Binder design against a Streptomycetaceae DUF3293 protein

The target is a DUF3293 domain-containing protein from Streptomycetaceae, or possibly one domain of it.

Target sequence: MSFDLYVWHEPMPITVDRALLVCQSLADGDDTVVQPDPRNLALLDDLLVGFPDPDDPDDDEIDGLAWSVSPDANEHRLILCVGWSRADDFSRAVFALAQKHGLTCFDPQRNEVHNPSTS

Starting minibinder: MEDLKKFIYNLILRGFIDLDELEKIFGDPKVFRRVMYKVQAKAKKKGLSKEEVFELFVEELRKRIKGMSEEEAIELLYNLKDGIIEYKRKNQ

Predicted structure:
């Protein structure tokens, strides 16, 4: 299994139980449970600097990638999948960027929601 | 054959297995990792059908394994499917 993180915008902090329900809907292909927000793709742009997803990579490039699959991204949400060997540095980067961009991040492996800080 | 095509399609779109797991199943996962990633990227970008995903997977395998016939590539994919299913059954 790959290590997965889910990212989307919430106007207010949410509970882990709410985040799980949203995550399940997103995993089933129902993006309407969250409103579109340009911050999702802005986070992805920042993330790709450290975790590149080159267009049409050759075998040597693929060998070096963290991604198990190219990021599944739109303005509603990000679904981000990496190999378990990269889970620690990847999750730290995503959590930091989610805070920076004011986005909610859910870790379904640990059943943990990371709400962005309010003042 | 239809079952195999469905399995490969789901494998490609869902990312069921990572490099470390493939290593446990097959010993040398690099060829599968490279093919899976390339097929996944193209399938998402171009919206490939189940049939097109399967054909591309076979083509990319044959490019990387010298002298492999189409029939041998398909047999390798059956072995991949069986190996992953058995691994998942044992390891949840």
């Amino acid at each position: 299994m790959s290590f997965d993180l889910y990212v989307w915008h919430e106007p207010m902090p949410i509970t882990v139980d709410r985040a799980l329900l949203v995550c399940q809907s997103l995993a089933d292909g129902d993006d309407t449970v969250v409103q579109p927000d340009p911050r999702n793709l802005a986070l992805l742009d920042d993330l790709l600097v450290g975790f590149p997803d080159p267009d049409d990579p050759d075998d040597d490039e693929i060998d070096g990638l963290a991604w198990s699959v190219s990021p599944d991204a739109n303005e509603h949400r990000l679904i981000l999948c990496v190999g378990w060997s990269r889970a620690d540095d990847f999750s730290r980067a995503v959590f930091a960027l989610a805070q920076k961009h004011g986005l909610t991040c859910f870790d379904p492996q640990r059943n943990e929601v990371h709400n962005p800080s309010t003042s | 054959m239809e079952d195999l095509k469905k399995f490969i399609y789901n494998l490609i779109l869902r990312g069921f297995i990572d490099l470390d797991e493939l290593e446990k199943i097959f010993g040398d996962p690099k060829v599968f990792r490279r093919v899976m990633y390339k097929v996944q990227a193209k399938a998402k970008k171009k919206g490939l059908s189940k049939e097109e995903v399967f054909e591309l997977f076979v083509e990319e395998l044959r490019k990387r394994i010298k002298g492999m016939s189409e029939e041998e590539a398909i047999e390798l994919l059956y072995n991949l499917k069986d190996g992953i299913i058995e691994y998942k059954r044992k390891n949840q």

None of these binders has been made or tested, so every structure and binding effect here is a prediction.

1. The first design swaps Phe16→Leu and Arg64→Leu in the binder. Predicted affinity decreases sharply, and no reliable bound arrangement emerges. Phe16 only grazes target Met1, whereas Arg64 forms a salt bridge with target Asp59. Losing that charge pair is a plausible cause, though the swaps are not tested separately. The starting sequence remains the working design.

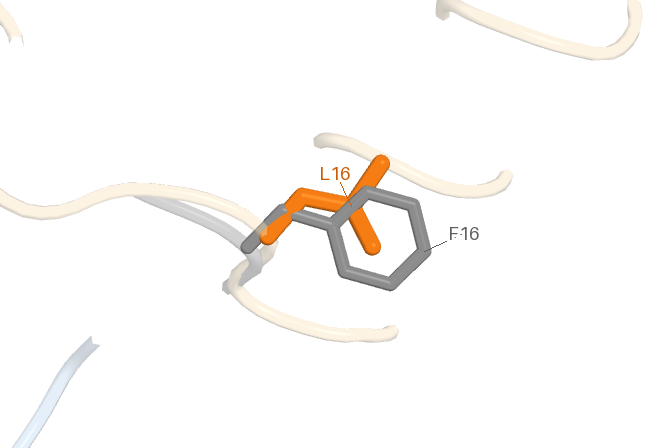
Phe16→Leu overlaid on the earlier pose, with the old side chain gray and the new one orange; target residues, blue in other close-ups, are too distant to appear. Dashes in these pictures mark polar contacts in a single prediction; some don't hold up in repeat predictions, and the text doesn't count them.

2. With Phe16→Tyr, Glu21→Val and Arg33→Met, predicted affinity decreases steeply, and the binder cannot be placed with confidence. Glu21 normally hydrogen-bonds to the backbone of target Met1, and Arg33 to the backbone of target Ile62, Leu65 and Trp67. Valine and methionine side chains cannot replace those bonds, which may explain the loss. None of the swaps is kept.

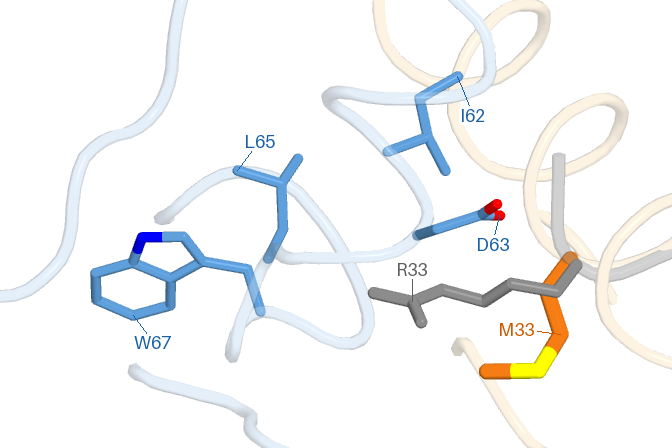
Arg33→Met overlaid on the earlier pose, beside target Ile62, Asp63, Leu65 and Trp67.

3. Asp18→Trp and Leu19→Tyr change neighbors in the binder's second helix, and predicted affinity increases. Tyr19 rests against target Met1, where leucine has no lasting partner. Trp18 makes no stable contact, although removing an aspartate near an acidic target could help in itself. The pair enters the working design, despite the loss of binder Arg34's salt bridge to target Asp59.

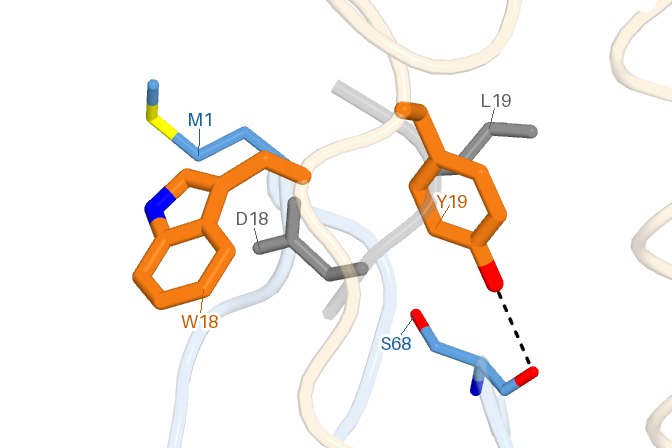
Asp18→Trp and Leu19→Tyr near target Met1 and Ser68, with the old binder overlaid on the new pose.

4. Next come Gln40→Val, Lys44→Glu and Arg64→Ala, giving a large decrease in predicted affinity and no dependable pose. In the working design, Gln40 and Lys44 hydrogen-bond to the target backbone around Ser70, and Arg64 pairs with target Asp59. The swaps remove these donors and make the binder more negative, probably a poor match for an aspartate-rich surface. All are discarded.

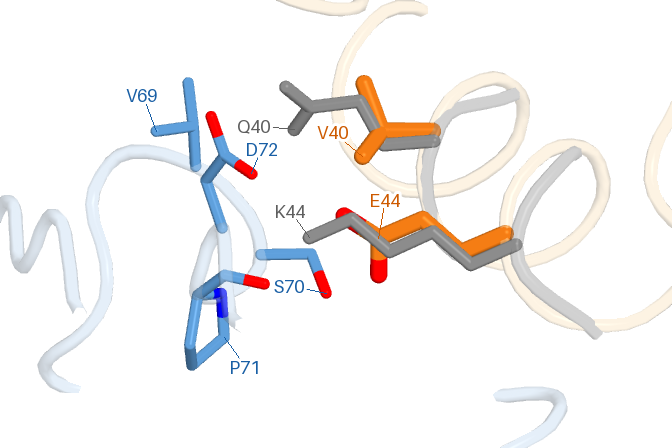
Lys44→Glu and Gln40→Val overlaid on the earlier pose, by target Val69, Ser70, Pro71 and Asp72.

5. This design combines Asp20→Ile with Arg64→Leu. Predicted affinity decreases greatly, so the working design stands. Neither new side chain holds on to the target, and Arg64's bridge to target Asp59 disappears. Binder Lys38 switches to that aspartate, abandoning target Asp56 and Pro57. Removing Arg64 may therefore disturb a wider network, though Ile20 could share the blame.

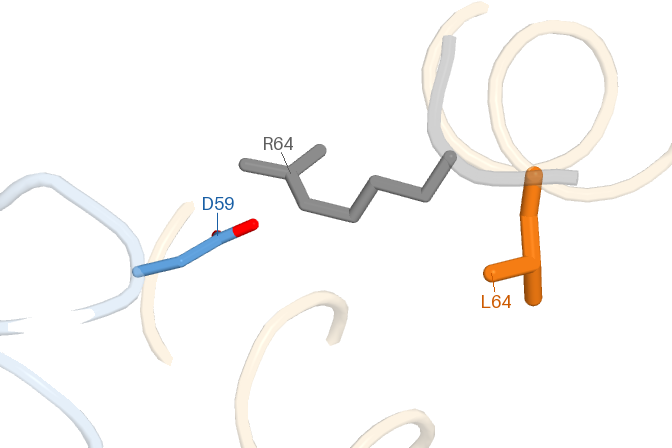
Arg64→Leu shown with target Asp59.

6. Ala41→Gln, a single swap in the binder's third helix, leaves predicted affinity essentially unchanged. Alanine just brushes target Asp55, while glutamine hydrogen-bonds to target Asp53 and the backbone of Pro54 and Asp56. Meanwhile, binder Lys44 trades its bond to target Ser70 for a salt bridge with Asp72. The contacts do not explain the flat result, and the working design keeps alanine.

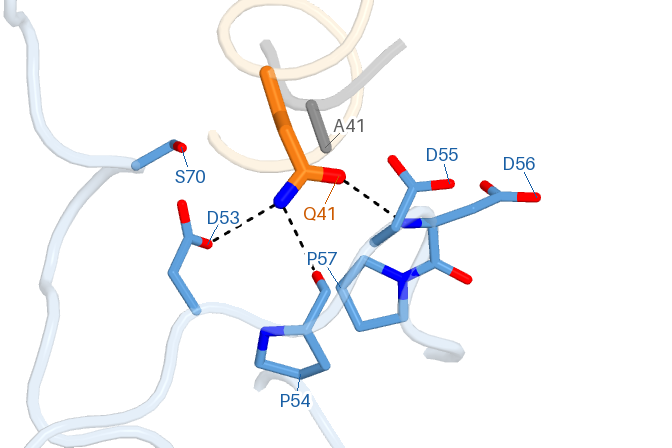
Ala41→Gln among target residues Asp53 through Pro57 and Ser70.

7. After Phe16→Ala and Lys45→Arg, predicted affinity increases. Ala16 settles against target Cys81, which phenylalanine only skims. Arg45 turns a marginal contact with target Asp55 into a backbone hydrogen bond and also lies against Asp56. Binder Ile17, Tyr19 and Asp20 gain contacts with target Ala27, Val69 and Ser2, respectively, suggesting that a smaller residue 16 lets the second helix seat better. Both swaps are carried forward, with their shares of the gain unknown.

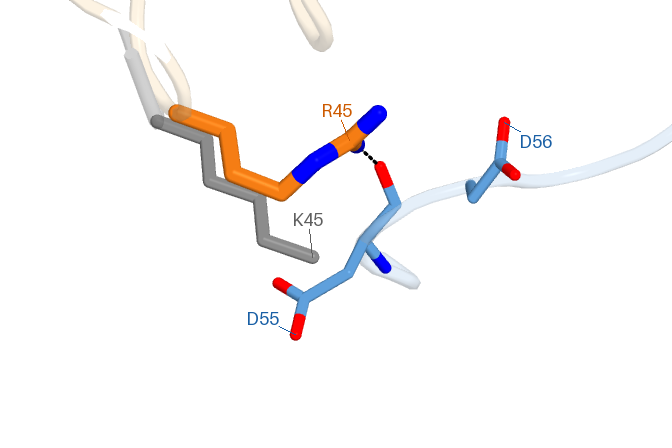
Lys45→Arg next to target Asp55 and Asp56.

8. The swaps Tyr19→His and Arg33→Tyr decrease predicted affinity by a wide margin. His19 loses tyrosine's hold on target Ser68 and Val69. Tyr33 makes only glancing contacts, where arginine hydrogen-bonds to the backbone of target Ile62, Asp63, Leu65 and Trp67. A rigid ring seems a poor substitute for a flexible, charged donor in this loop. The working design is unchanged.

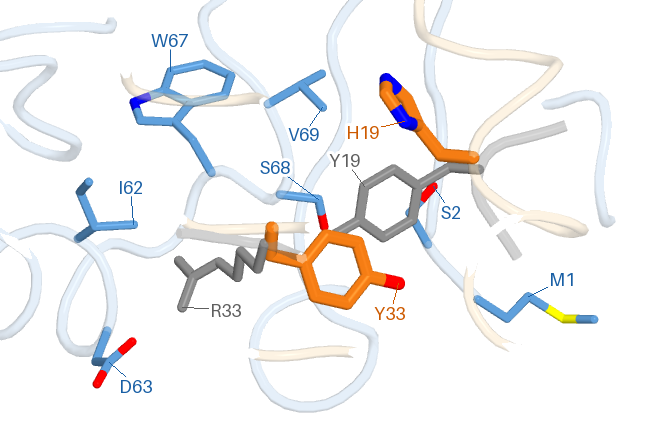
Arg33→Tyr and Tyr19→His, with target residues including Ile62, Trp67, Ser68 and Val69.

9. Ala41→Gln is tried again, now alongside Ala16 and Arg45, and predicted affinity increases. Glutamine again bonds to target Asp53 and the backbone of Pro54 and Asp56, and leans on Ser70. Binder Lys44 pairs with target Asp72, while Arg45 exchanges its backbone bond at target Asp55 for a salt bridge and backbone bond with Asp53. Compared with design 6, this suggests that glutamine's value depends on its neighbors, perhaps Arg45 especially. Gln41 joins the working design.

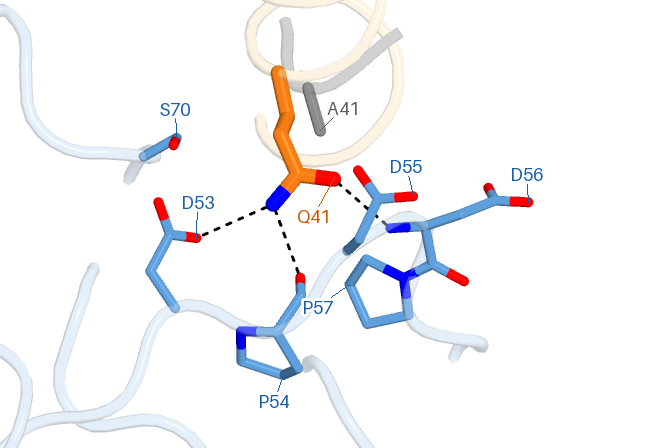
Ala41→Gln facing target Ser70 and the stretch from Asp53 to Pro57.

10. Arg33→Val and Arg45→Ala are made together, and a steep decrease in predicted affinity follows. Val33 cannot hydrogen-bond to the target backbone around Ile62, and Ala45 gives up the salt bridges to target Asp53 and Asp55. Binder Tyr19 also leaves target Ser68 and Val69. New contacts near the target's N-terminus apparently fail to compensate, and both arginines stay.

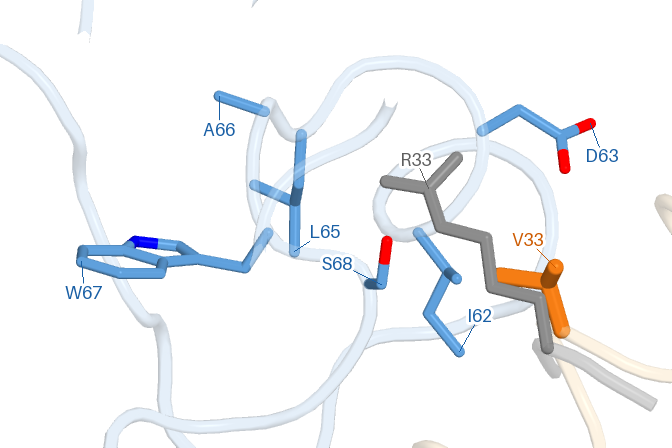
Arg33→Val beside target Ile62, Asp63 and Leu65 through Ser68.

11. Tyr19→Leu and Gln41→Ala restore two starting residues. Predicted affinity decreases. Leucine still touches target Ser68 and Val69 but misses Ser2, while alanine forfeits the hydrogen bonds to target Asp53, Pro54 and Asp56. Given design 9, losing glutamine could be enough to explain this, leaving leucine's effect uncertain. The working design retains Tyr19 and Gln41.

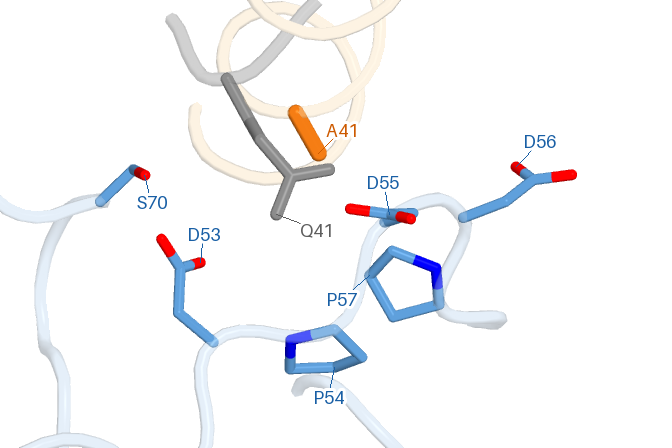
Gln41→Ala with target Asp53 through Pro57 and Ser70.

12. This design introduces Ile17→Lys, Arg33→Lys and Glu75→Lys, and predicted affinity increases. Lys17 preserves the contact with target Ala27 and adds a salt bridge to Asp28. Lys33 keeps the backbone bonds to target Ile62 and Leu65, though not those to Asp63 and Trp67. Nearby, binder Arg14 gains a bond to the backbone of target Asp28. Lys75 has no persistent partner, but reversing its charge might strengthen long-range attraction. No swap can be singled out, and all three enter the working design.

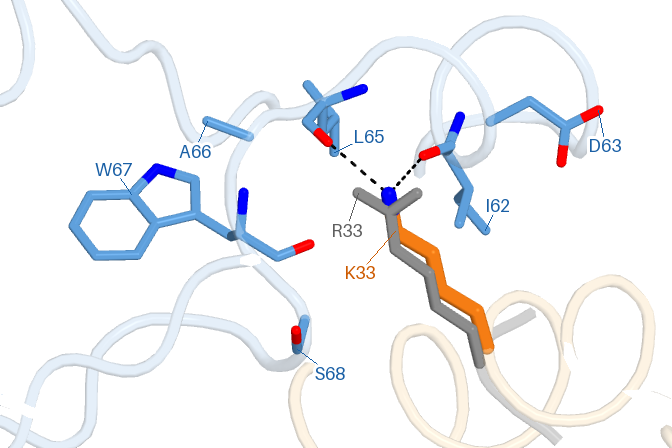
Arg33→Lys near target Ile62, Asp63 and Leu65 through Ser68.

13. On its own, Tyr19→Arg decreases predicted affinity. Arginine still meets target Val69 but not Ser68, and binder Arg14 and Ala16 lose their contacts with target Asp28 and Cys81, respectively. The tyrosine ring probably suits this uncharged patch better and helps position the surrounding helix. Extra positive charge is evidently not useful everywhere, and Tyr19 stays.

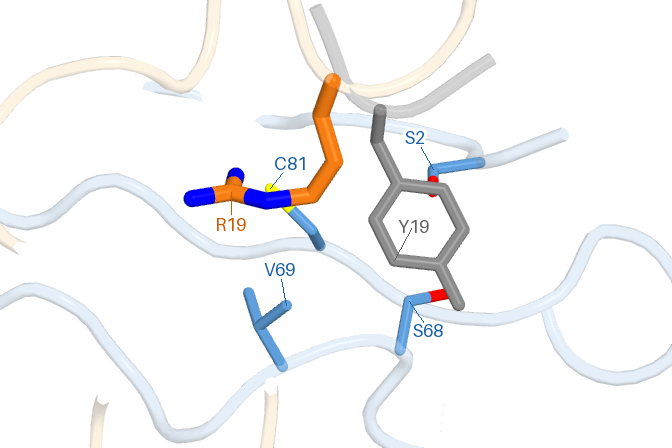
Tyr19→Arg with target Ser2, Ser68, Val69 and Cys81.

14. With Asp20→Trp, Lys33→His and Tyr37→Gln, predicted affinity decreases sharply, leaving no trustworthy model of the complex. In the working design, Tyr37 hydrogen-bonds to target Asp53 and nestles among Pro57, Ile62, Leu65, Trp67, Val69 and Ser70. Glutamine is unlikely to fill that largely nonpolar pocket. However, the swaps also remove Asp20, which bonds to target Ser2, and Lys33, so the cause may be shared. The design is dropped.

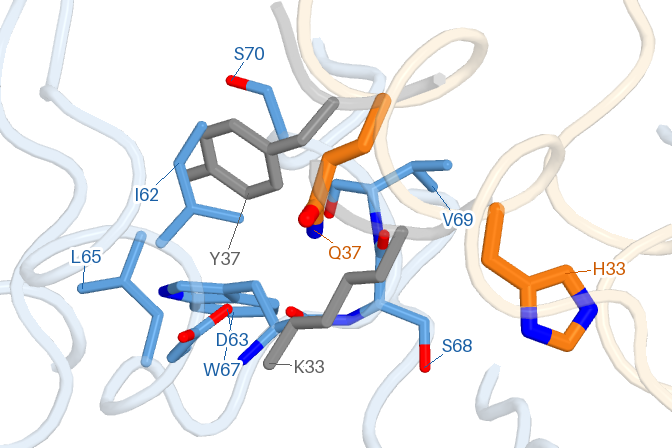
Tyr37→Gln and Lys33→His overlaid on the earlier pose, with target residues including Ile62, Leu65, Trp67 and Val69.

15. Arg14→Met, Lys33→His and Lys44→Arg bring a decrease in predicted affinity. Met14 stays against target Asp28 but loses the backbone hydrogen bond. His33 bonds to the backbone of target Trp67 and Ser68 instead of Ile62 and Leu65. Arg44 keeps the bridge to target Asp72 and adds a bond to Ser70. Since plenty of contact survives, reduced positive charge at binder positions 14 and 33 is one possible explanation. Nothing is carried forward.

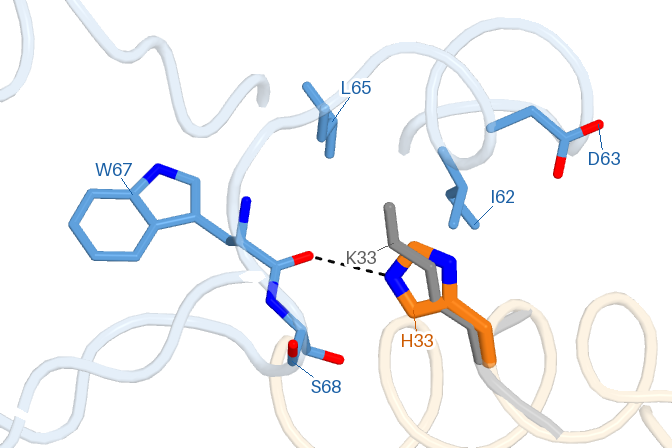
Lys33→His alongside target Ile62, Asp63, Leu65, Trp67 and Ser68.

16. Ala16→Phe and Arg45→Lys return both positions to their starting identities, and predicted affinity decreases. Phe16 touches more of the target than alanine does, reaching Ala27 and Ile79 as well as Cys81, but binder Asp20 loses its bond to the side chain of target Ser2. Lys45 pairs with target Asp55 while letting go of Asp53. The result agrees with design 7, again without separating the swaps, and the working design stands.

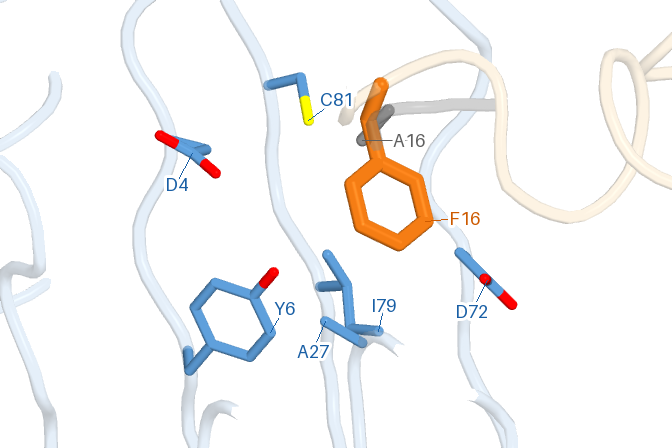
Ala16→Phe among target residues including Ala27, Ile79 and Cys81.

17. The next design carries Tyr19→Asn, Lys38→Ala and Gln40→Val. The decrease in predicted affinity is large. Asn19 falls out of stable contact with the target, and Ala38 gives up the salt bridge to target Asp56 and the backbone bond to Pro57. Val40 replaces a hydrogen bond to target Ser70 with a nonpolar contact on Val69. Shortening side chains on both helices probably removes too much at once, and the swaps are discarded.

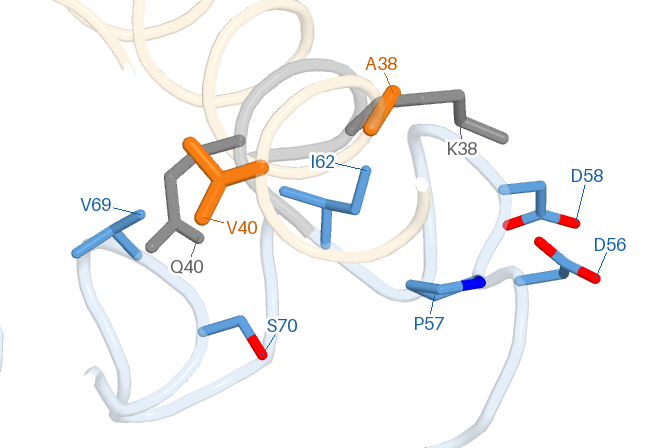
Lys38→Ala and Gln40→Val near target Asp56, Pro57, Asp58, Ile62, Val69 and Ser70.

18. When Tyr19→Arg is paired with Lys44→Arg, predicted affinity decreases. As in design 13, Arg19 loses target Ser68, and binder Ala16 leaves target Cys81. Arg44 keeps the bridge to target Asp72 and bonds to the backbone of Ser70, but binder Gln40 loses its own bond there. That looks more like an exchange than a gain, and the working design stays as it is.

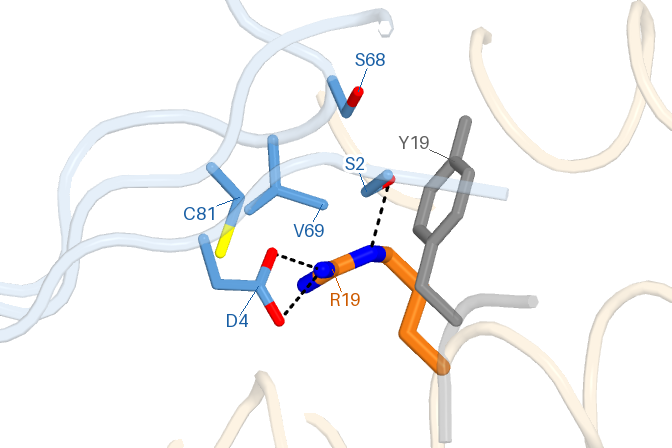
Tyr19→Arg beside target Ser2, Asp4, Ser68, Val69 and Cys81.

19. Ala16→Lys, Asp20→Arg and Arg34→Val together decrease predicted affinity heavily. Lys16 and Arg20 form new salt bridges with target Asp72 and Asp4, respectively, but give up the contacts with Cys81 and Met1. Val34 loses the bridge to target Asp63, and binder Arg14 and Lys30 disengage from target Asp28 and Asp63. The new charge pairs may come at the expense of the overall fit. None is adopted.

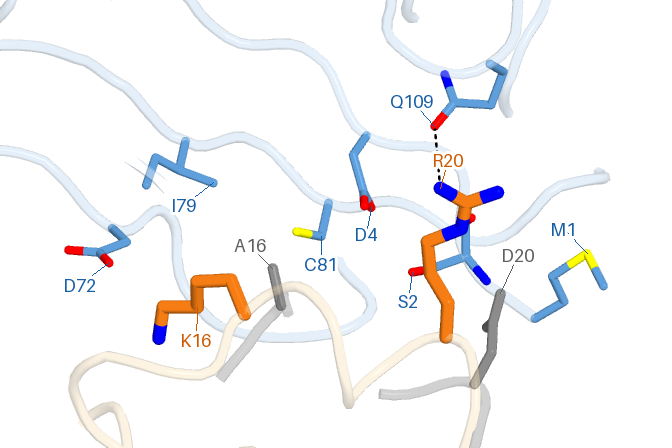
Asp20→Arg and Ala16→Lys with target residues including Ser2, Asp4, Asp72 and Cys81.

The best overall is design 12, with a confidently modelled interface and a large increase in predicted affinity over the start. It carries Phe16→Ala, Ile17→Lys, Asp18→Trp, Leu19→Tyr, Arg33→Lys, Ala41→Gln, Lys45→Arg and Glu75→Lys.

Final sequence: MEDLKKFIYNLILRGAKWYDELEKIFGDPKVFKRVMYKVQQKAKRKGLSKEEVFELFVEELRKRIKGMSEEEAIKLLYNLKDGIIEYKRKNQ

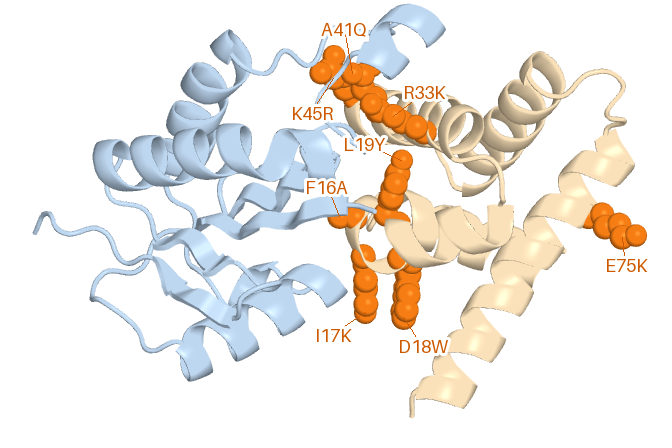
The whole final complex, with the target pale blue, the binder pale orange and side chains that differ from the start as orange spheres.

The predictions favor a binder whose third helix meets the target's acidic stretch from Asp53 to Asp72 with long, positive or hydrogen-bonding side chains around an aromatic anchor, Tyr37. Binder position 33 does best with lysine or arginine against the target backbone, and Gln41 with Arg45 suits target Asp53. Binder Arg34, Lys38, Lys42 and Lys44, plus Arg64 from the fourth helix, supply further salt bridges, while Gln40 adds a backbone bond.

Around the binder's second helix, the favored pattern is more mixed: Arg14 and Lys17 by target Asp28, a small Ala16 against target Cys81, Tyr19 over target Ser68 and Val69, and Asp20 at the target's N-terminus.

Most of these preferences come from combined swaps, so they are firmer as a pattern than individually. The predictions argue against replacing the interface's charged donors with nonpolar or acidic residues, shrinking Tyr37, and putting positive charge at binder positions 16, 19 or 20, even where a new salt bridge can form.